User: Which surface of the Trypanosoma VIT domain-containing protein does this nanobody cover?

Target: MVLPPRHVYSARVKNTTSKLVKLHATYAMPNNMEDVEVSVLIQPGESAVLQQKVVQVEHMELTAHIRCIAVDGAKLEAPFDGVNSPVKDYSVEIRSDGNILQLHGHP

Starting nanobody: EVQLVESGGGLVQAGGSLRLSCVASGISIAYSYMAWYRQPPGNERDWVATIRGDSTGEADSVKGRFTVSRDNAKNTLYLQMNSLEPEDTATYYCWDDDYAIWGQGTLVTVSS

Folding the sequences together gives this model.
């Protein structure tokens, strides 16, 4: 049985904590290409955008999708919360509870 | 210019059939991971059927009634809808997952 595509192609991540947070993201590349990892530093109260990635494969411009979004001690992995159909602008909040970081996602 | 254009929607009586088409331009869909979704009035977009390579899958609510297929020569994705019910009323959208694009949608209204 072929399952529905529940992919996320870009995300906006808001750091709602009082600390600088390092965000890691993993993109699943098309055509069995190796996953691509990115890192972004997000200042307290600010947002970063995990941009949609387009890759030239021969004569085609194919699109990667986000497989994982992580911070120290927490991660979100595909399929992401609330994603029942393909999403091009997923929302993620970085929150803290004491010294523990949390990630909360929604379309 | 890359786009997907759906057609074939309309008004049909319950128990009837329709075939939707999604014509792609600017890209080849021959090997694409593609799907049909639908959005009933006032509701979220729901999965209907998916095709990847030669394999397909359908949502439980449409299994046995709807069939997704692809004609590579015409660069077109199809949704054959049989035994239509009023709850099938929705705008139907074509999605290509490899190119991350939606079509504009085609409205299907099923009257009792």

Model: It covers the target's N-terminal stretch, including Val2, Pro4, Pro5 and Tyr9, the strand from Met60 to Thr63, and the loop around Pro86. All structures and outcomes here are computed, with each effect inferred by comparing predicted interfaces rather than measured. Numbering runs sequentially along each chain, without an antibody scheme.

User: Each swap is in the nanobody, and each design is compared with the best design so far. Take leucine in place of Tyr99 in CDR3, which lies against the target's Met60, Glu61 and Leu62. How does it fare?

Model: Worse, in the prediction. Leucine keeps the backbone hydrogen bond to Thr63 but loses those contacts, probably lacking the ring's reach.

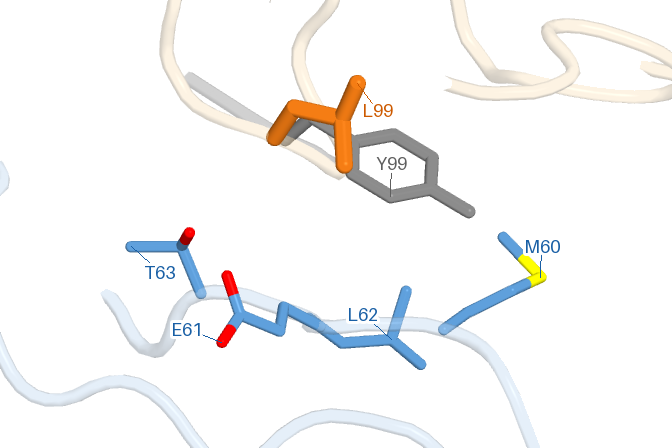
Leucine (orange) in place of Tyr99 (gray), beside target residues Met60 to Thr63 (blue). Dashes in these pictures mark polar contacts in a single prediction; a bond that most other predictions lack is treated as absent in the text.

User: Classify leucine in place of Trp95, a CDR3 residue touching the target's Tyr9, Pro86 and Lys88.

Model: Affinity-enhancing, as modelled, making this the best design so far. Leucine touches only Pro86, while the nanobody's Glu44 gains a hydrogen bond to the target's Asn84 and two CDR3 backbone hydrogen bonds disappear. Tryptophan may be too bulky here.

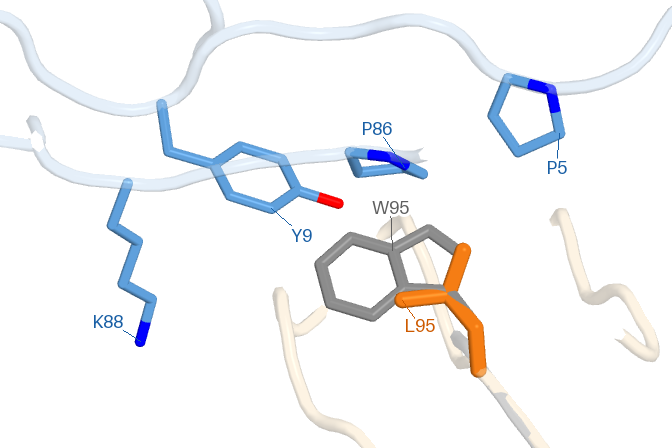
Leucine in place of Trp95, near target Tyr9, Pro86 and Lys88.

User: Consider phenylalanine in place of Tyr33 in CDR1, plus tyrosine in place of Asp97 in CDR3. Tyr33 touches the target's Pro5 and His7 and hydrogen-bonds to Leu3's backbone; Asp97 touches Pro5 and hydrogen-bonds to His7 and Tyr9. How would the interaction change?

Model: It is predicted to strengthen, so both swaps carry forward. Phe33 contacts Val2 and Pro5. Tyr97 rests on Pro4, Pro5 and Pro86, its backbone hydrogen-bonding to Tyr9. The nanobody's Thr50 gains contacts with Val2 and Pro4, though its Tyr37 loses a hydrogen bond to Pro5. Aromatic rings stack well on prolines, which may explain the pair's gain.

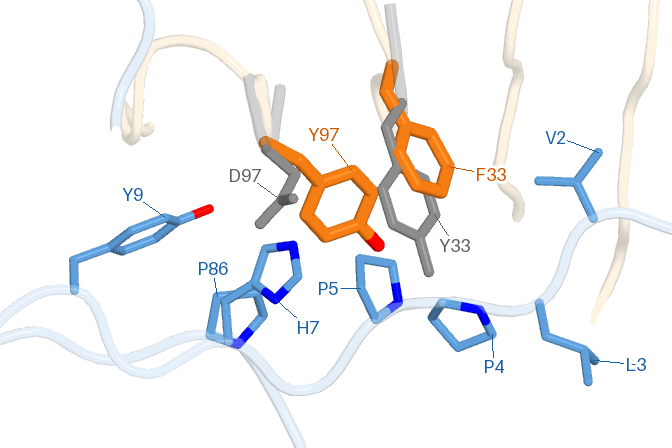
Phenylalanine in place of Tyr33 and tyrosine in place of Asp97, near target Val2, Pro4, Pro5 and Pro86.

User: Is binding lost with valine in place of Leu95, which touches the target's Pro86?

Model: Yes, predicted binding declines sharply, and no reliable pose emerges. Valine may be too short to reach Pro86.

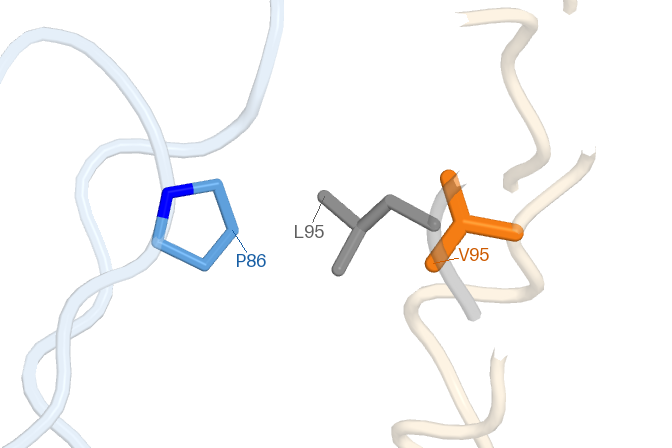
Valine in place of Leu95, beside target Pro86.

User: Try glycine in place of Glu58 in CDR2 and serine in place of Ala100 in CDR3. Glu58 grazes the target's Met1; Ala100 touches Tyr9 and Thr63, its backbone hydrogen-bonding to Lys88. Will the nanobody engage more strongly?

Model: No, much less strongly, by prediction. Its placement becomes uncertain, and neither swap can be singled out.

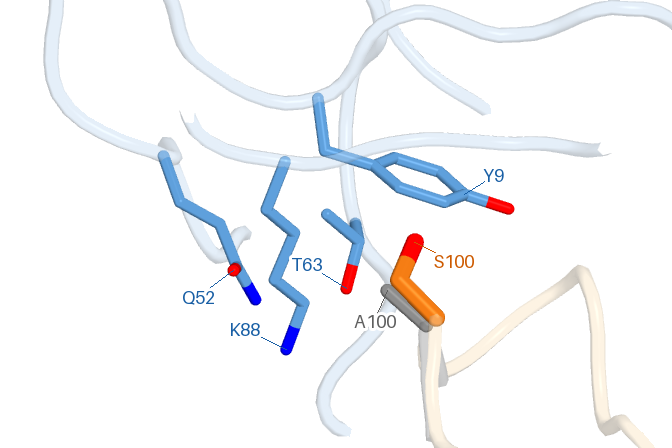
Serine in place of Ala100, overlaid on the earlier pose near target Tyr9, Thr63 and Lys88.

User: How does glycine in place of Arg52 fare alongside tryptophan in place of Tyr97? Arg52, in CDR2, only brushes the target's Val2; Tyr97 covers the prolines.

Model: Far worse, as computed, with no dependable pose. Tryptophan might crowd the prolines, or glycine might loosen CDR2.

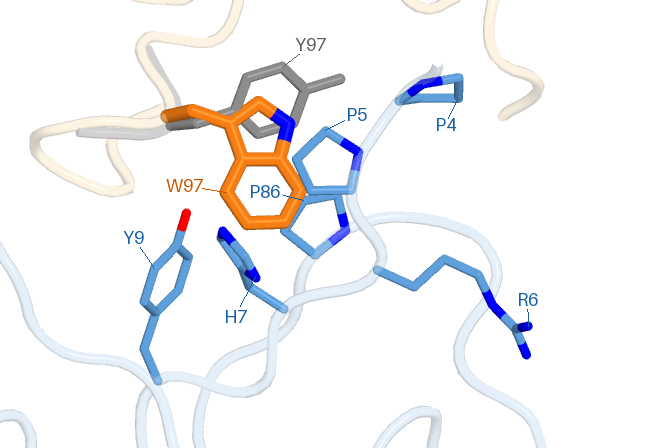
Tryptophan in place of Tyr97, overlaid on the earlier pose near target Pro4, Pro5 and Pro86.

User: Classify leucine in place of Phe33 together with leucine in place of Ser55. Phe33 touches the target's Val2 and Pro5; Ser55, in CDR2, skims Val2.

Model: Neutral, in the prediction, so neither is kept. Leu33 contacts only Pro5, Leu55 stays marginal, and the nanobody's Thr50 loses its Val2 hydrogen bond and Pro4 contact. Nonpolar contact with Pro5 may suffice at position 33.

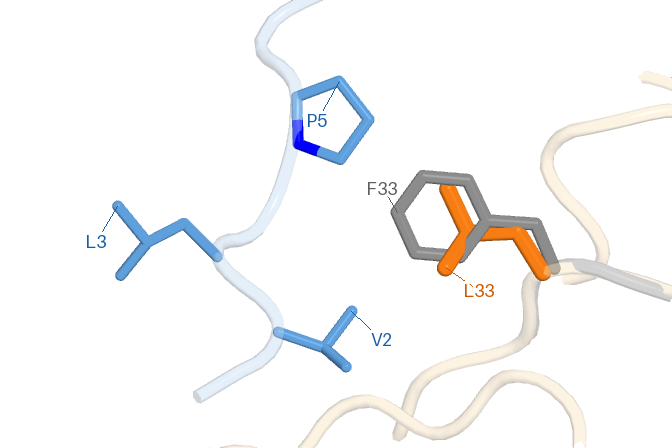
Leucine in place of Phe33, near target Val2, Leu3 and Pro5.

User: How would tyrosine in place of Phe33, with aspartate in place of Leu95, change the interaction? The old residues cover the target's Val2, Pro5 and Pro86.

Model: It is expected to weaken greatly, and no convincing pose appears. Burying a charge against Pro86 is plausibly costly, but the added hydroxyl could also contribute.

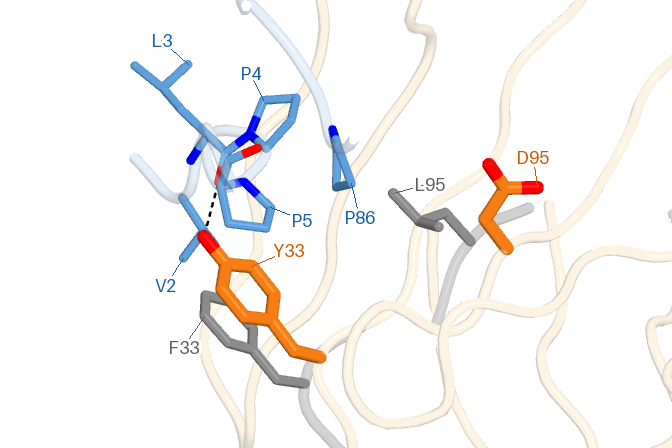
Tyrosine in place of Phe33 and aspartate in place of Leu95, near target Val2, Pro5 and Pro86.

User: Is binding lost with tryptophan in place of Leu95 and aspartate in place of Tyr97, both now touching the target's Pro86?

Model: Yes, modelled binding drops steeply. Trp95 touches Tyr9 and Pro86, and Asp97 hydrogen-bonds to His7 and Tyr9 but leaves Pro4 and Pro86. The restored contacts apparently cannot make up for the lost ring stacking.

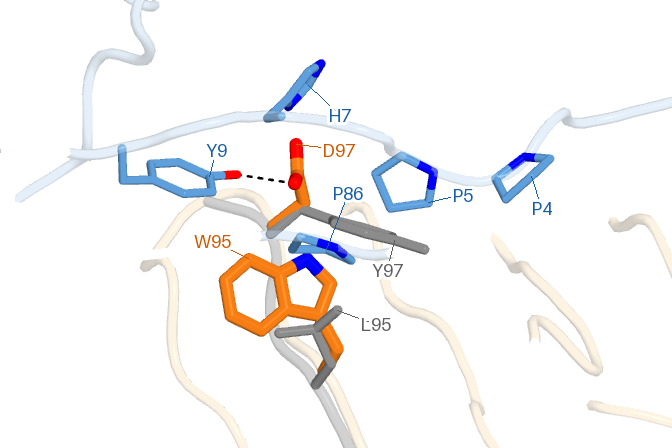
Tryptophan in place of Leu95 and aspartate in place of Tyr97, near target His7, Tyr9 and Pro86.

User: Will methionine in place of Tyr97, the ring on the target's prolines, let the nanobody engage more strongly?

Model: No, far less strongly, in the prediction, which finds no trustworthy pose. A flexible nonpolar chain seems a poor substitute for a flat ring.

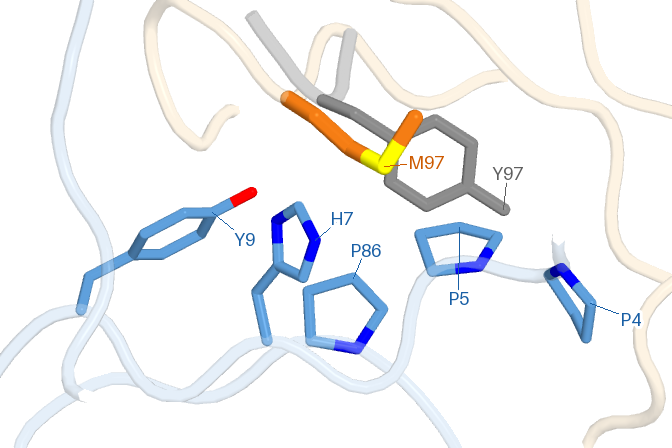
Methionine in place of Tyr97, near target Pro4, Pro5 and Pro86.

User: And how does tryptophan in place of Tyr97 fare alone, at that same proline cluster?

Model: Much worse, as modelled, with the placement unresolved. It needs no accompanying glycine to do harm; the double ring is probably too large.

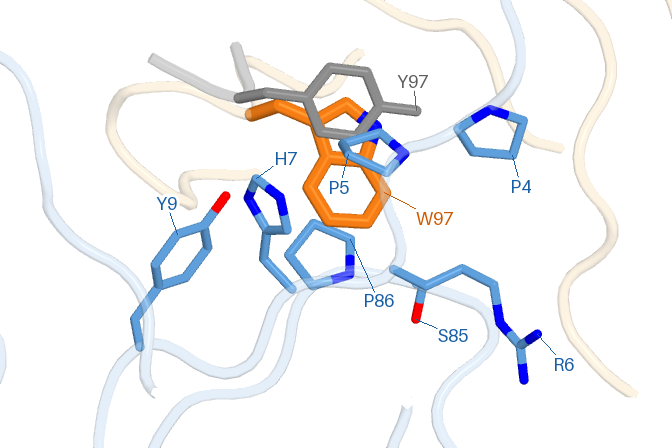
Tryptophan in place of Tyr97, near target Pro4, Pro5 and Pro86.

User: Classify tyrosine in place of Phe33 by itself, where the ring meets the target's Val2 and Pro5.

Model: Strongly affinity-reducing, by prediction. Tyrosine keeps both contacts and hydrogen-bonds to Leu3's backbone. The nanobody's Thr50 loses its Val2 hydrogen bond and Pro4 contact, but that also happens in the neutral Leu33 design, so contacts don't fully explain the drop. The hydroxyl may be costly to bury.

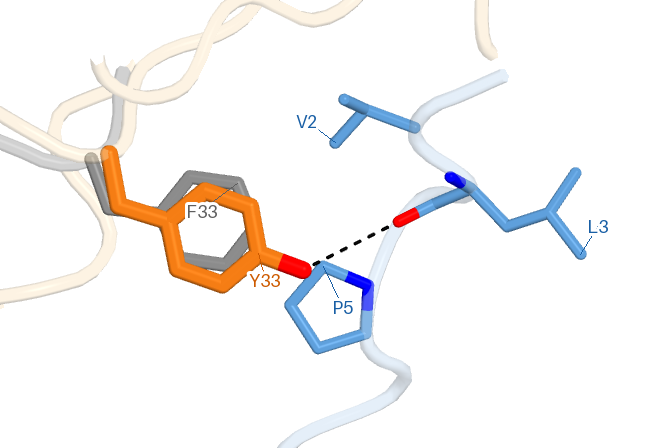
Tyrosine in place of Phe33, near target Val2, Leu3 and Pro5.

User: Thr50, in CDR2, touches the target's Val2 and Pro4 and hydrogen-bonds to Val2's backbone. How would phenylalanine in place of Thr50 change things?

Model: It would greatly weaken the predicted interaction. Phe50 touches only Val2, while the nanobody's Phe33 loses contact with Val2 and its Thr56 loses a backbone hydrogen bond there. The ring probably displaces the target's N-terminus.

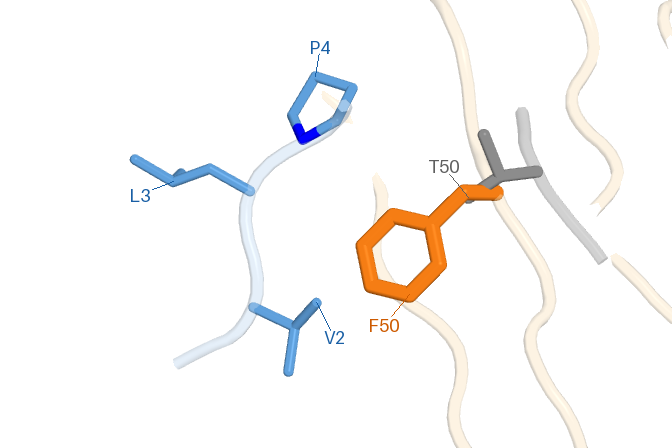
Phenylalanine in place of Thr50, near target Val2, Leu3 and Pro4.

User: Is binding lost with just aspartate in place of Tyr97, which spans the target's three prolines?

Model: Yes, computed binding falls markedly. Aspartate hydrogen-bonds to His7 and Tyr9, and the nanobody's Tyr37 regains its bond to Pro5, but Pro5 is the only proline Asp97 touches. Covering all three appears to matter more.

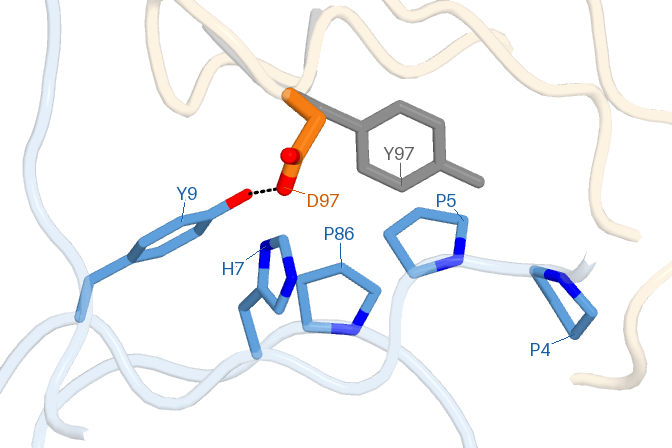
Aspartate in place of Tyr97, near target Pro5, His7 and Tyr9.

User: Will glycine in place of Thr50, which holds the target's Val2 and Pro4, give stronger engagement?

Model: No, much weaker engagement is predicted, without a settled pose. Like phenylalanine, glycine lacks threonine's compact, hydroxyl-bearing shape, which this spot seems to need.

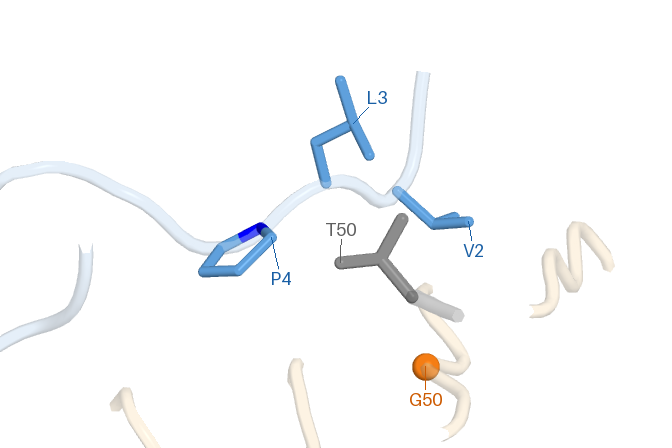
Glycine in place of Thr50, near target Val2, Leu3 and Pro4.

User: How does leucine in place of Ser55 fare with tyrosine in place of Glu58? The old residues just graze the target's Val2 and Met1, respectively.

Model: About equally, as modelled, so neither is adopted. Leu55 now rests on Val2, while Tyr58 hardly reaches Met1. Both probably sit too near the rim to add much.

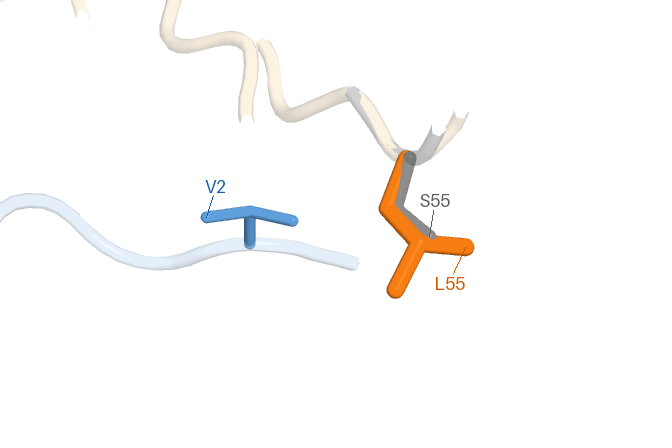
Leucine in place of Ser55, beside target Val2.

User: Classify arginine in place of Tyr97 with glycine in place of Asp98. Tyr97 covers the target's prolines, and Asp98, also in CDR3, hydrogen-bonds through its backbone to Thr63.

Model: Heavily affinity-reducing, in the prediction, with no credible pose. Arginine may suit the prolines poorly, or glycine may loosen the loop; the effects can't be separated.

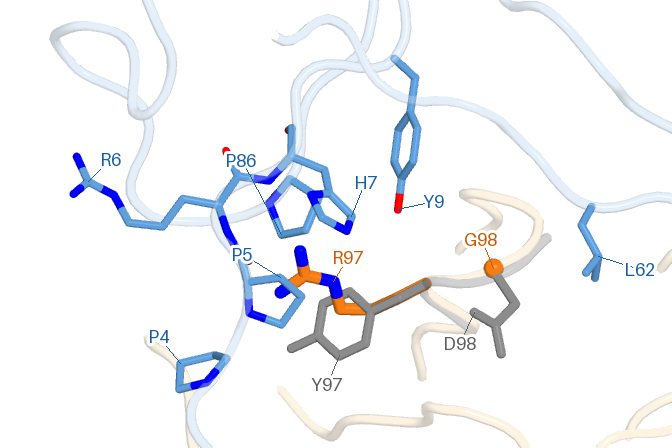
Arginine in place of Tyr97 and glycine in place of Asp98, overlaid on the earlier pose near target Pro5, Leu62 and Pro86.

User: Which design is best overall?

Model: The one carrying Phe33, Leu95 and Tyr97. Its interface is confidently modelled, and it is predicted to bind far better than the start.

Final nanobody: EVQLVESGGGLVQAGGSLRLSCVASGISIAYSFMAWYRQPPGNERDWVATIRGDSTGEADSVKGRFTVSRDNAKNTLYLQMNSLEPEDTATYYCLDYDYAIWGQGTLVTVSS

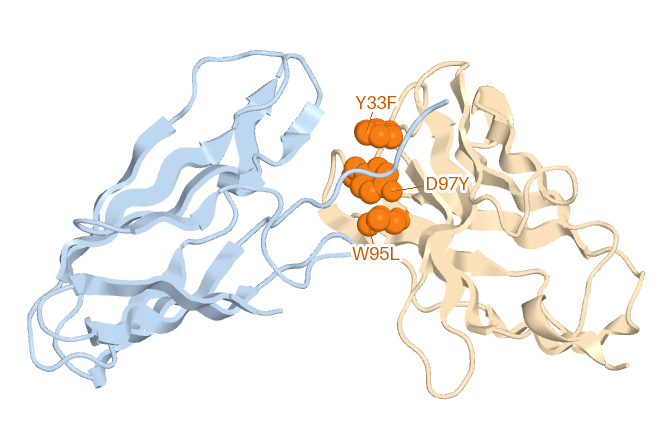
The final complex, with the target pale blue, the nanobody pale orange and changed side chains as orange spheres.

User: What does this target want from a binder?

Model: The predictions favor closely fitted, largely nonpolar cover for its Val2, Pro4, Pro5 and Pro86. On the nanobody, that means tyrosine at 97 across the prolines, leucine at 95 against Pro86, phenylalanine or perhaps leucine at 33, and threonine at 50 beside Val2. They also favor keeping Tyr99 along the target's strand, flanked by backbone hydrogen bonds from Asp98 to the target's Thr63 and from Ala100 to its Lys88. Larger side chains at 55 and 58 bring no predicted benefit.

They argue against a hydroxyl at 33, tryptophan or valine at 95, phenylalanine or glycine at 50, and tryptophan, methionine or aspartate at 97, even where a swap adds hydrogen bonds.